# Designing a minibinder against L-fuculose phosphate aldolase

The target is L-fuculose phosphate aldolase from *Methanocaldococcus jannaschii*.

Target sequence: MDKKQFIKICRKLYDRKYVVGSGGNVSVKEGDKIYLTPTGSILGFLKEDDIAEMDLDGNVIKGKPTSEKNLHLMIYRKRNDINAIIHTHSLISTFLSTINKEIELLTPEGKIFLKKIGYVDYYEAGSLKLAEETAKRDEDVIILKNHGVVCLGKDLIDAYIKVEVLEEQAKLTLLNLLVKK

Starting binder: SRRDARLARIARRKRAAFARRHSAIHSKGPPTGDQVMELFDMAVDIMTIAQAVEDMPLRARLYNEFYAPITA

In silico complex, binder last:
């Protein structure tokens, strides 16, 4: 697993303000191992040795995985096509979902990379119910209402692109709302 | 919590300013690009404060209160 890429993506998420404080989490599946951000970490400060590890049975191998470890695990167990998961608290995406406004796909990038956006009702962060309801979804971009977003990818770069493109669609959706009287 | 209550007061004060500015801008016809970006920046500021509220029902209420002046 490319740990330098993992740290670079975590830093990018933090620098772009897709996460704040200790919010958000990232994982990569390689073989029968899952590499995850640890609980309580600040993504922008993460070092390679801080990366936690667990297996596909849920056994912790190294460190203390994110409090959302069950959300990551359950998605990987249902989706063989997914090898990276990024969960962020993207500001505008979360706002729109909380007020029940769908994010519009307004650019070619939005349509090509996001395709269809899934929505999951609010459940307590870290709860098994949140993990179960999210893992039921078939989409690669899933909005957790009043919480954040989850972007799935065939690899970490693919997942990151969806994070960036999604928040840009959310921004454009909001700008359209502000233009209208 | 006292922290959540403080954040909510700040967000609501800023929302009141946003509502007045939104109304003033739209009363003069379609907004200019600069005016839309001014409203966007105010909205992002309010959303950032509301996102820091830990109590989920309060956070959702703050978001919905701020939505009303946009599309009422």
């Amino acid at each position: 697993m490319d740990k330098k890429q993992f740290i670079k993506i975590c830093r990018k998420l933090y620098d772009r303000k897709y996460v704040v404080g200790s919010g958000g989490n990232v994982s990569v599946k390689e073989g029968d191992k899952i590499y995850l951000t640890p609980t309580g970490s600040i993504l922008g400060f993460l070092k390679e040795d801080d990366i936690a590890e667990m297996d596909l049975d849920g056994n912790v191998i190294k460190g203390k995985p994110t409090s959302e470890k069950n959300l990551h695990l359950m998605i990987y167990r249902k989706r063989n096509d997914i090898n990276a998961i990024i969960h962020t608290h993207s500001l505008i995406s979360t706002f729109l979902s909380t007020i029940n406004k769908e994010i519009e796909l307004l650019t070619p990038e939005g349509k090509i990379f996001l395709k269809k956006i899934g929505y999951v009702d609010y459940y307590e962060a870290g709860s098994l119910k949140l993990a179960e309801e999210t893992a039921k979804r078939d989409e690669d971009v899933i909005i957790l209402k009043n919480h954040g977003v989850v972007c799935l990818g065939k690899d970490l770069i693919d997942a990151y692109i969806k994070v960036e493109v999604l928040e840009e669609q959310a921004k454009l959706t909001l700008l359209n709302l502000l233009v209208k009287k | 919590s006292r922290r959540d209550a403080r954040l909510a007061r700040i967000a609501r004060r800023k929302r009141a300013a946003f509502a007045r500015r939104h109304s003033a801008i739209h009363s003069k016809g379609p907004p200019t690009g600069d005016q839309v970006m001014e409203l966007f920046d105010m909205a992002v500021d309010i959303m950032t404060i509301a996102q820091a509220v830990e109590d989920m029902p309060l956070r959702a209420r703050l978001y919905n209160e701020f939505y009303a002046p946009i599309t009422a």

Every structure and every effect on binding described here comes from computation, and none has been measured.

## M56W and A60H

Binder M56 rests against target Y122 and N146, while binder A60 only grazes target T98 and N146. What happens when both become aromatic?

The mutant scores below the starting sequence, which remains the working design. W56 adds a hydrogen bond to target N146, and H60 settles against target T98. However, binder R59 loses its bond to the target's N146 backbone, and binder Y67 its packing against target K101. The larger rings may disturb their neighbours.

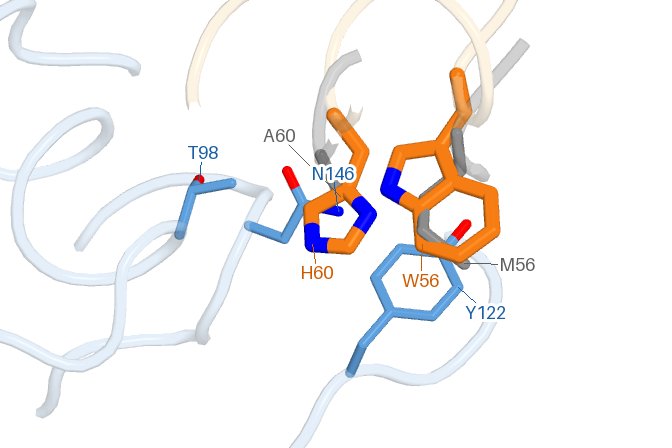
M56W and A60H beside target T98, Y122 and N146, with old side chains gray, new ones orange and target residues blue. These views use one predicted model apiece and draw its polar contacts as dashes; the text counts only contacts that most of the models share.

## Y63R

The ring of binder Y63 lies against target F95 and T98. How does arginine fare in its place?

This mutant is expected to be a weaker binder and is dropped. R63 keeps both contacts and hydrogen-bonds to target T98 and N146, but packing is lost between binder P31 and target V179, and between binder Y67 and target K101. The patch probably suits an aromatic ring better than a charge.

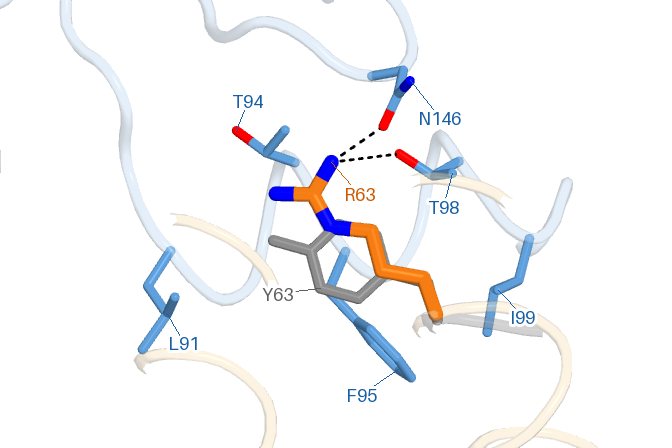
Y63R among target L91, T94, F95, T98, I99 and N146.

## M47I and N64H

Binder M47, in helix 2, touches target L91 and F95, and binder N64, in helix 3, just brushes target T98 and I99. What do isoleucine and histidine do here?

The pair scores above the working design, and both swaps are carried forward. I47 keeps the same partners, while H64 leans on target I99 and hydrogen-bonds to the target's T98 backbone. That closer fit may outweigh the contacts lost between binder F40 and target I92, and between binder R59 and the target's N146 backbone, though neither swap can be credited alone.

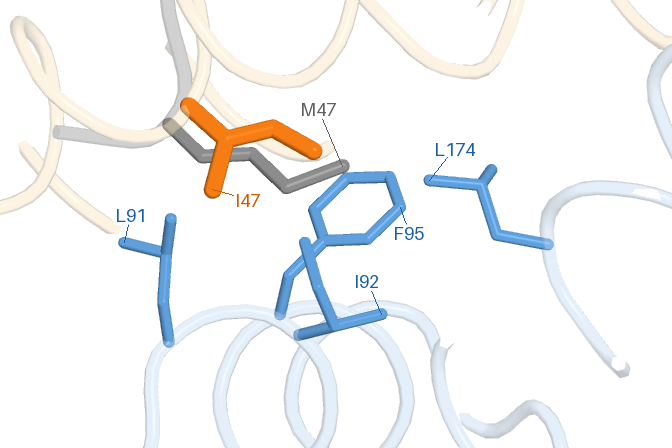
M47I with target L91, I92, F95 and L174.

## Q51R

Binder Q51 hydrogen-bonds to the backbone of target H89 and touches target L91. Does a longer, charged side chain change anything?

The mutant scores below the working design, so glutamine stays. R51 makes the same contacts, which leaves the decline unexplained.

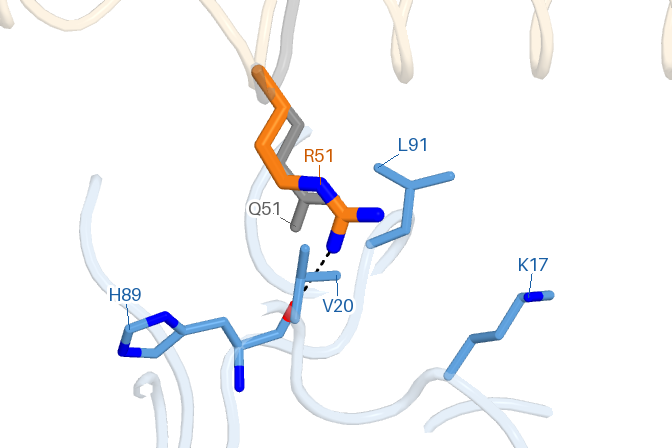
Q51R near target K17, V20, H89 and L91.

## H26E

In helix 1, binder H26 hydrogen-bonds to the backbone of target L178 and lies along target V179, K180 and K181. What follows from placing glutamate near these lysines?

A weaker binder is expected, and the swap is discarded. E26 retains only a glancing contact with target K180, while binder P31 and I70 lose target V179 and L177, respectively. Charged glutamate cannot donate a hydrogen bond as histidine can, and attraction to the flexible lysines apparently fails to compensate.

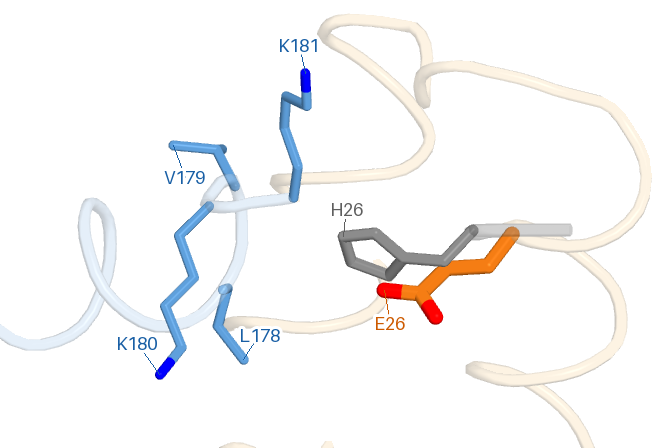
H26E beside target L178, V179, K180 and K181.

## Q51R, P57R and F66L

Binder Q51 meets target H89 and L91, binder P57 has no lasting partner, and binder F66 touches target F95. How do the three swaps behave together?

The mutant scores slightly above the working design and replaces it. R51 and L66 keep their predecessors' contacts, and R57 finds no steady partner, so the contacts offer no explanation. Since Q51R alone is unfavorable, the small gain presumably involves one or both of its companions.

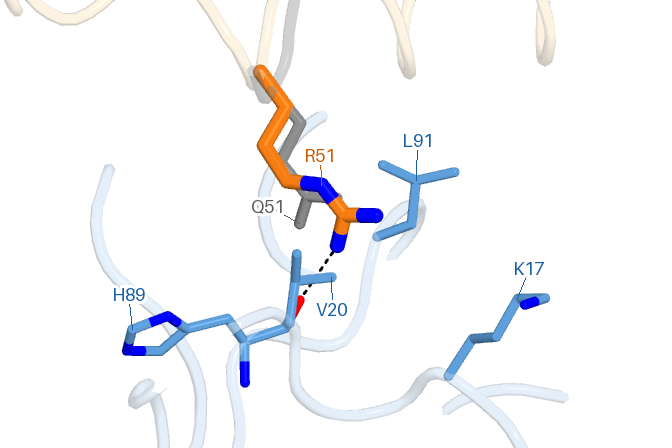
Q51R, one of the three swaps, with target K17, V20, H89 and L91.

## L66M

Binder L66 now sits against target F95. Does it matter if flexible methionine takes over?

The mutant scores about level with the working design, which keeps leucine. M66 still meets target F95. Binder H26 gains target K180 and binder M56 gains target N146, while binder H64 trades its hydrogen bond to target T98 for packing. Position 66 seems to accept several hydrophobic shapes.

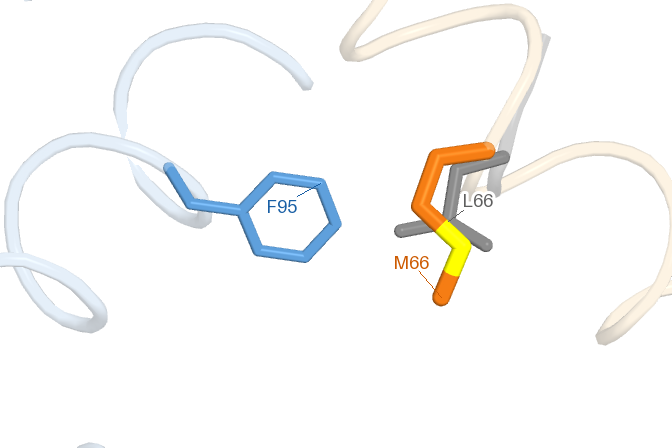
L66M next to target F95.

## H26Y

In the working design, H26 bonds to the backbone of target L178 and touches target K181. What does a different polar ring bring?

The mutant is expected to be a weaker binder, so histidine remains. Y26 preserves the hydrogen bond but loses target K181, and binder F18 parts from target L178. New contacts from binder I70 to target F95 and L174, and from binder T71 to target K180, do not make up the difference. Histidine's compact shape may matter alongside its bonding.

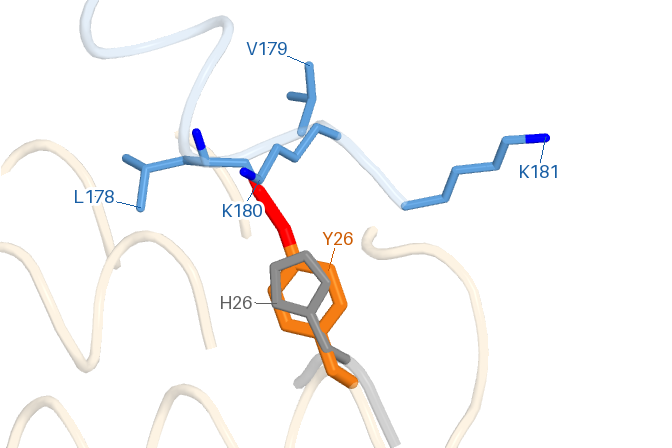
H26Y with target L178, V179, K180 and K181.

## M56R and I70W

Binder M56 touches target Y122, and further along helix 3, I70 meets target L177 and L178. What comes of enlarging both?

Predicted binding is about the same, and neither swap is kept. R56 hydrogen-bonds to target Y122 and reaches target N146, while W70 adds target F95 and L174. Binder Y67 engages target K101, but binder H64 loses its bond to target T98. The cost of burying and ordering larger side chains may cancel the added contacts.

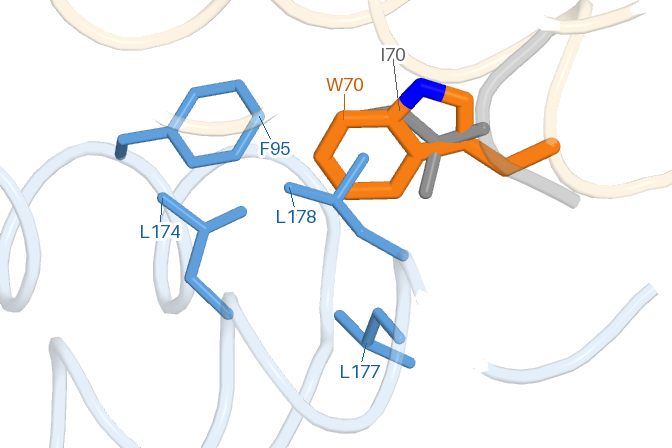
I70W among target F95, L174, L177 and L178.

## L39V, R59T and Y67Q

Binder L39 rests on target L178, binder R59 skims target N146, and binder Y67 lies against target I99. What if all three shrink?

The mutant roughly ties with the working design, which stays unchanged. V39 keeps its partner, T59 has no stable contact, and Q67 adds a bond to the backbone of target I99. Binder H22 and M37 pick up target L178 and L175, respectively, as binder H26 loses target K181. Gains and losses may be balancing out.

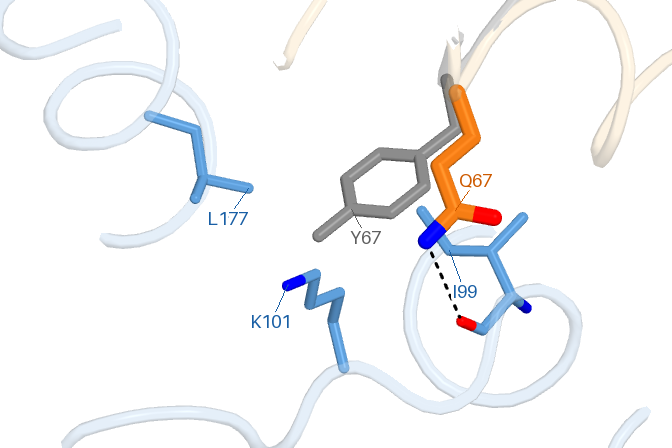
Y67Q near target I99, K101 and L177.

## V36I, Y63L and L66F

Binder V36 touches target V179, binder Y63 covers target F95 and T98, and binder L66 also meets F95. How does rearranging this hydrophobic bulk play out?

The mutant scores far below the working design and is set aside. All three positions keep their partners, but binder L39 loses target L178, even as contacts with target H89, K101 and K180 are added. Loss of the ring at 63 is a plausible cause, given Y63R, although no swap is isolated here.

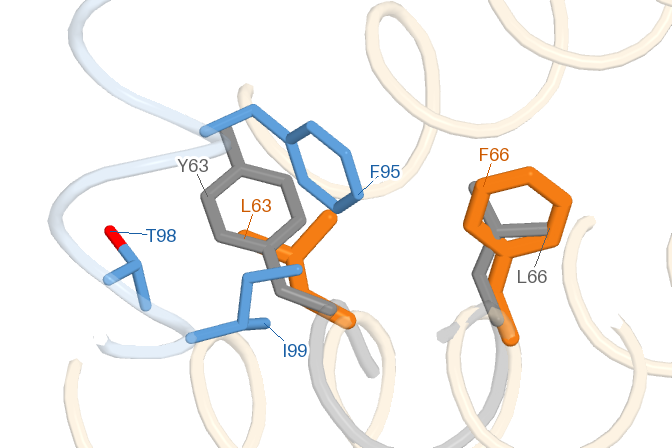
Y63L and L66F with target F95, T98 and I99.

## T48S, Y63W and H64N

Binder T48 hardly reaches target L91, and binder Y63 lies on target F95 and T98. Binder H64 bonds to the target's T98 backbone and touches its I99. Where do serine, tryptophan and asparagine leave the design?

Expected binding hardly moves, and the swaps are not adopted. S48 stays marginal, W63 extends to target T94, and N64 keeps target I99 without the hydrogen bond. Binder R51 gains packing against target H89, while binder H26 loses target K181. The result fits a preference for an aromatic side chain at 63, though opposing effects could be hidden.

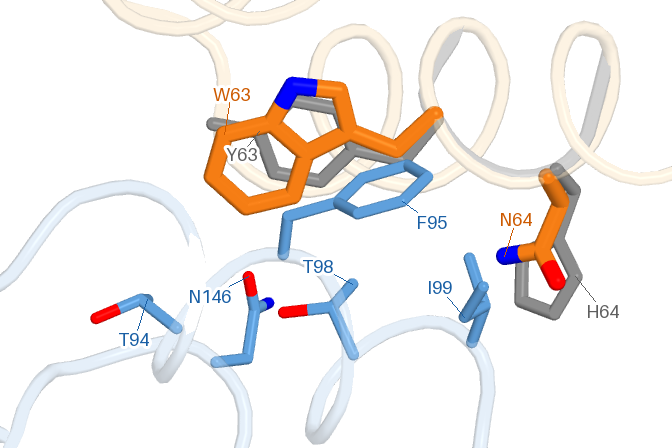
Y63W and H64N beside target T94, F95, T98, I99 and N146.

## R59H

Binder R59 makes only faint contact with target N146. What effect does histidine have there?

This mutant is expected to be a much weaker binder, and arginine stays. H59 hydrogen-bonds to target N146, and contacts form elsewhere with target K101, L175 and K181. Yet binder L39 loses target L178, and binder I70 loses both target L177 and L178. The binder may shift in a way that sacrifices this hydrophobic packing.

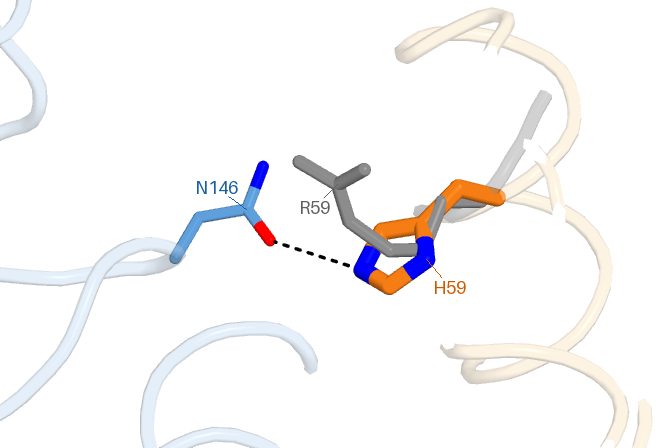
R59H next to target N146.

## I47M

Binder I47 contacts target L91 and F95. What happens on restoring the original methionine?

The two versions score about alike, and isoleucine is retained. M47 also reaches target I92 and L174, binder F40 regains target I92, and binder M56 and R59 form hydrogen bonds with target N146. Binder H64 loses its bond to target T98. Either hydrophobic side chain appears adequate at 47.

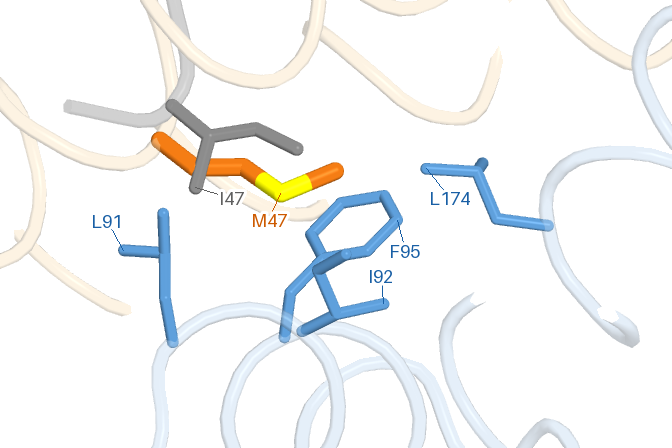
I47M among target L91, I92, F95 and L174.

## P69A

Binder P69 sits in helix 3 with no persistent target contact. Does alanine make a difference there?

The mutant scores slightly above the working design, and the swap is kept. A69 has no steady partner either, but nearby binder Y67 gains target L177. Proline lacks the backbone NH that a helix uses for hydrogen bonding, so replacing it may let this stretch sit better.

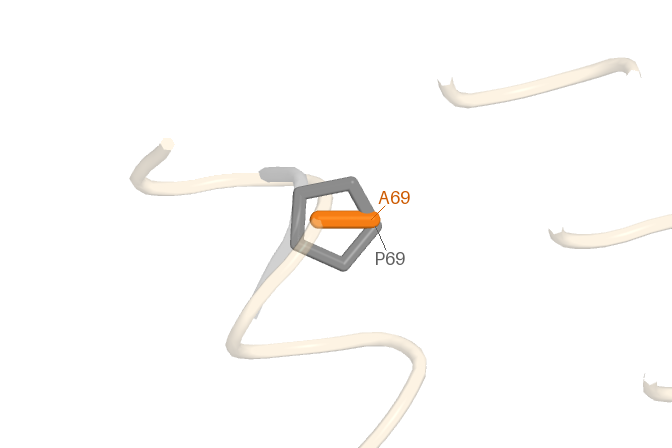
P69A, with no target residue near enough to be drawn.

## The resulting design and what the predictions favor

The best design overall carries M47I, Q51R, P57R, N64H, F66L and P69A. It scores above the start, and its interface is predicted with confidence.

Final binder: SRRDARLARIARRKRAAFARRHSAIHSKGPPTGDQVMELFDMAVDIITIARAVEDMRLRARLYHELYAAITA

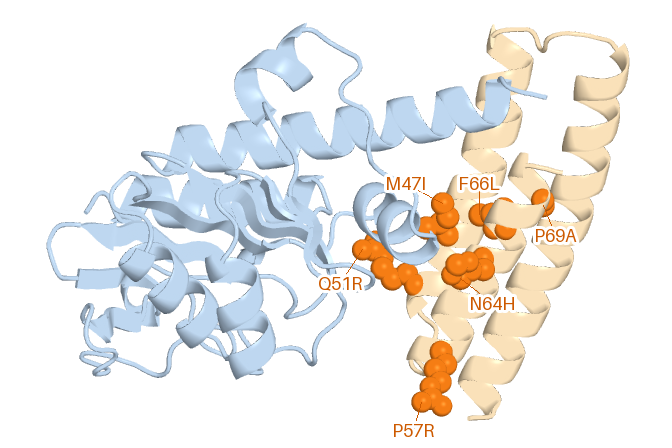
The whole final complex, with the target pale blue, the binder pale orange and side chains that differ from the start as orange spheres.

The predictions favor hydrophobic cover over two helical stretches of the target. Binder F18, P31, V36, L39, F40 and I70 gather around target L174 to V179. Target L178 seems especially important, since every mutant that loses packing there scores lower. Binder positions 47, 63, 66 and 67 cover target L91 to I99. Isoleucine or methionine serves at 47, leucine or methionine at 66, and an aromatic ring appears preferred at 63.

At the edges, binder H26, R51 and H64 hydrogen-bond to the target's backbone. Histidine is favored at 26 over both glutamate and tyrosine. The case for the other two is thinner: glutamine scores above arginine at 51 when compared directly, and several mutants lose the bond from 64 at no net cost. Away from the contacts, alanine is slightly preferred to proline at 69.

The predictions argue against histidine at binder position 59, against arginine and probably leucine at 63, and against gaining hydrogen bonds at the expense of the packing around target L177 and L178.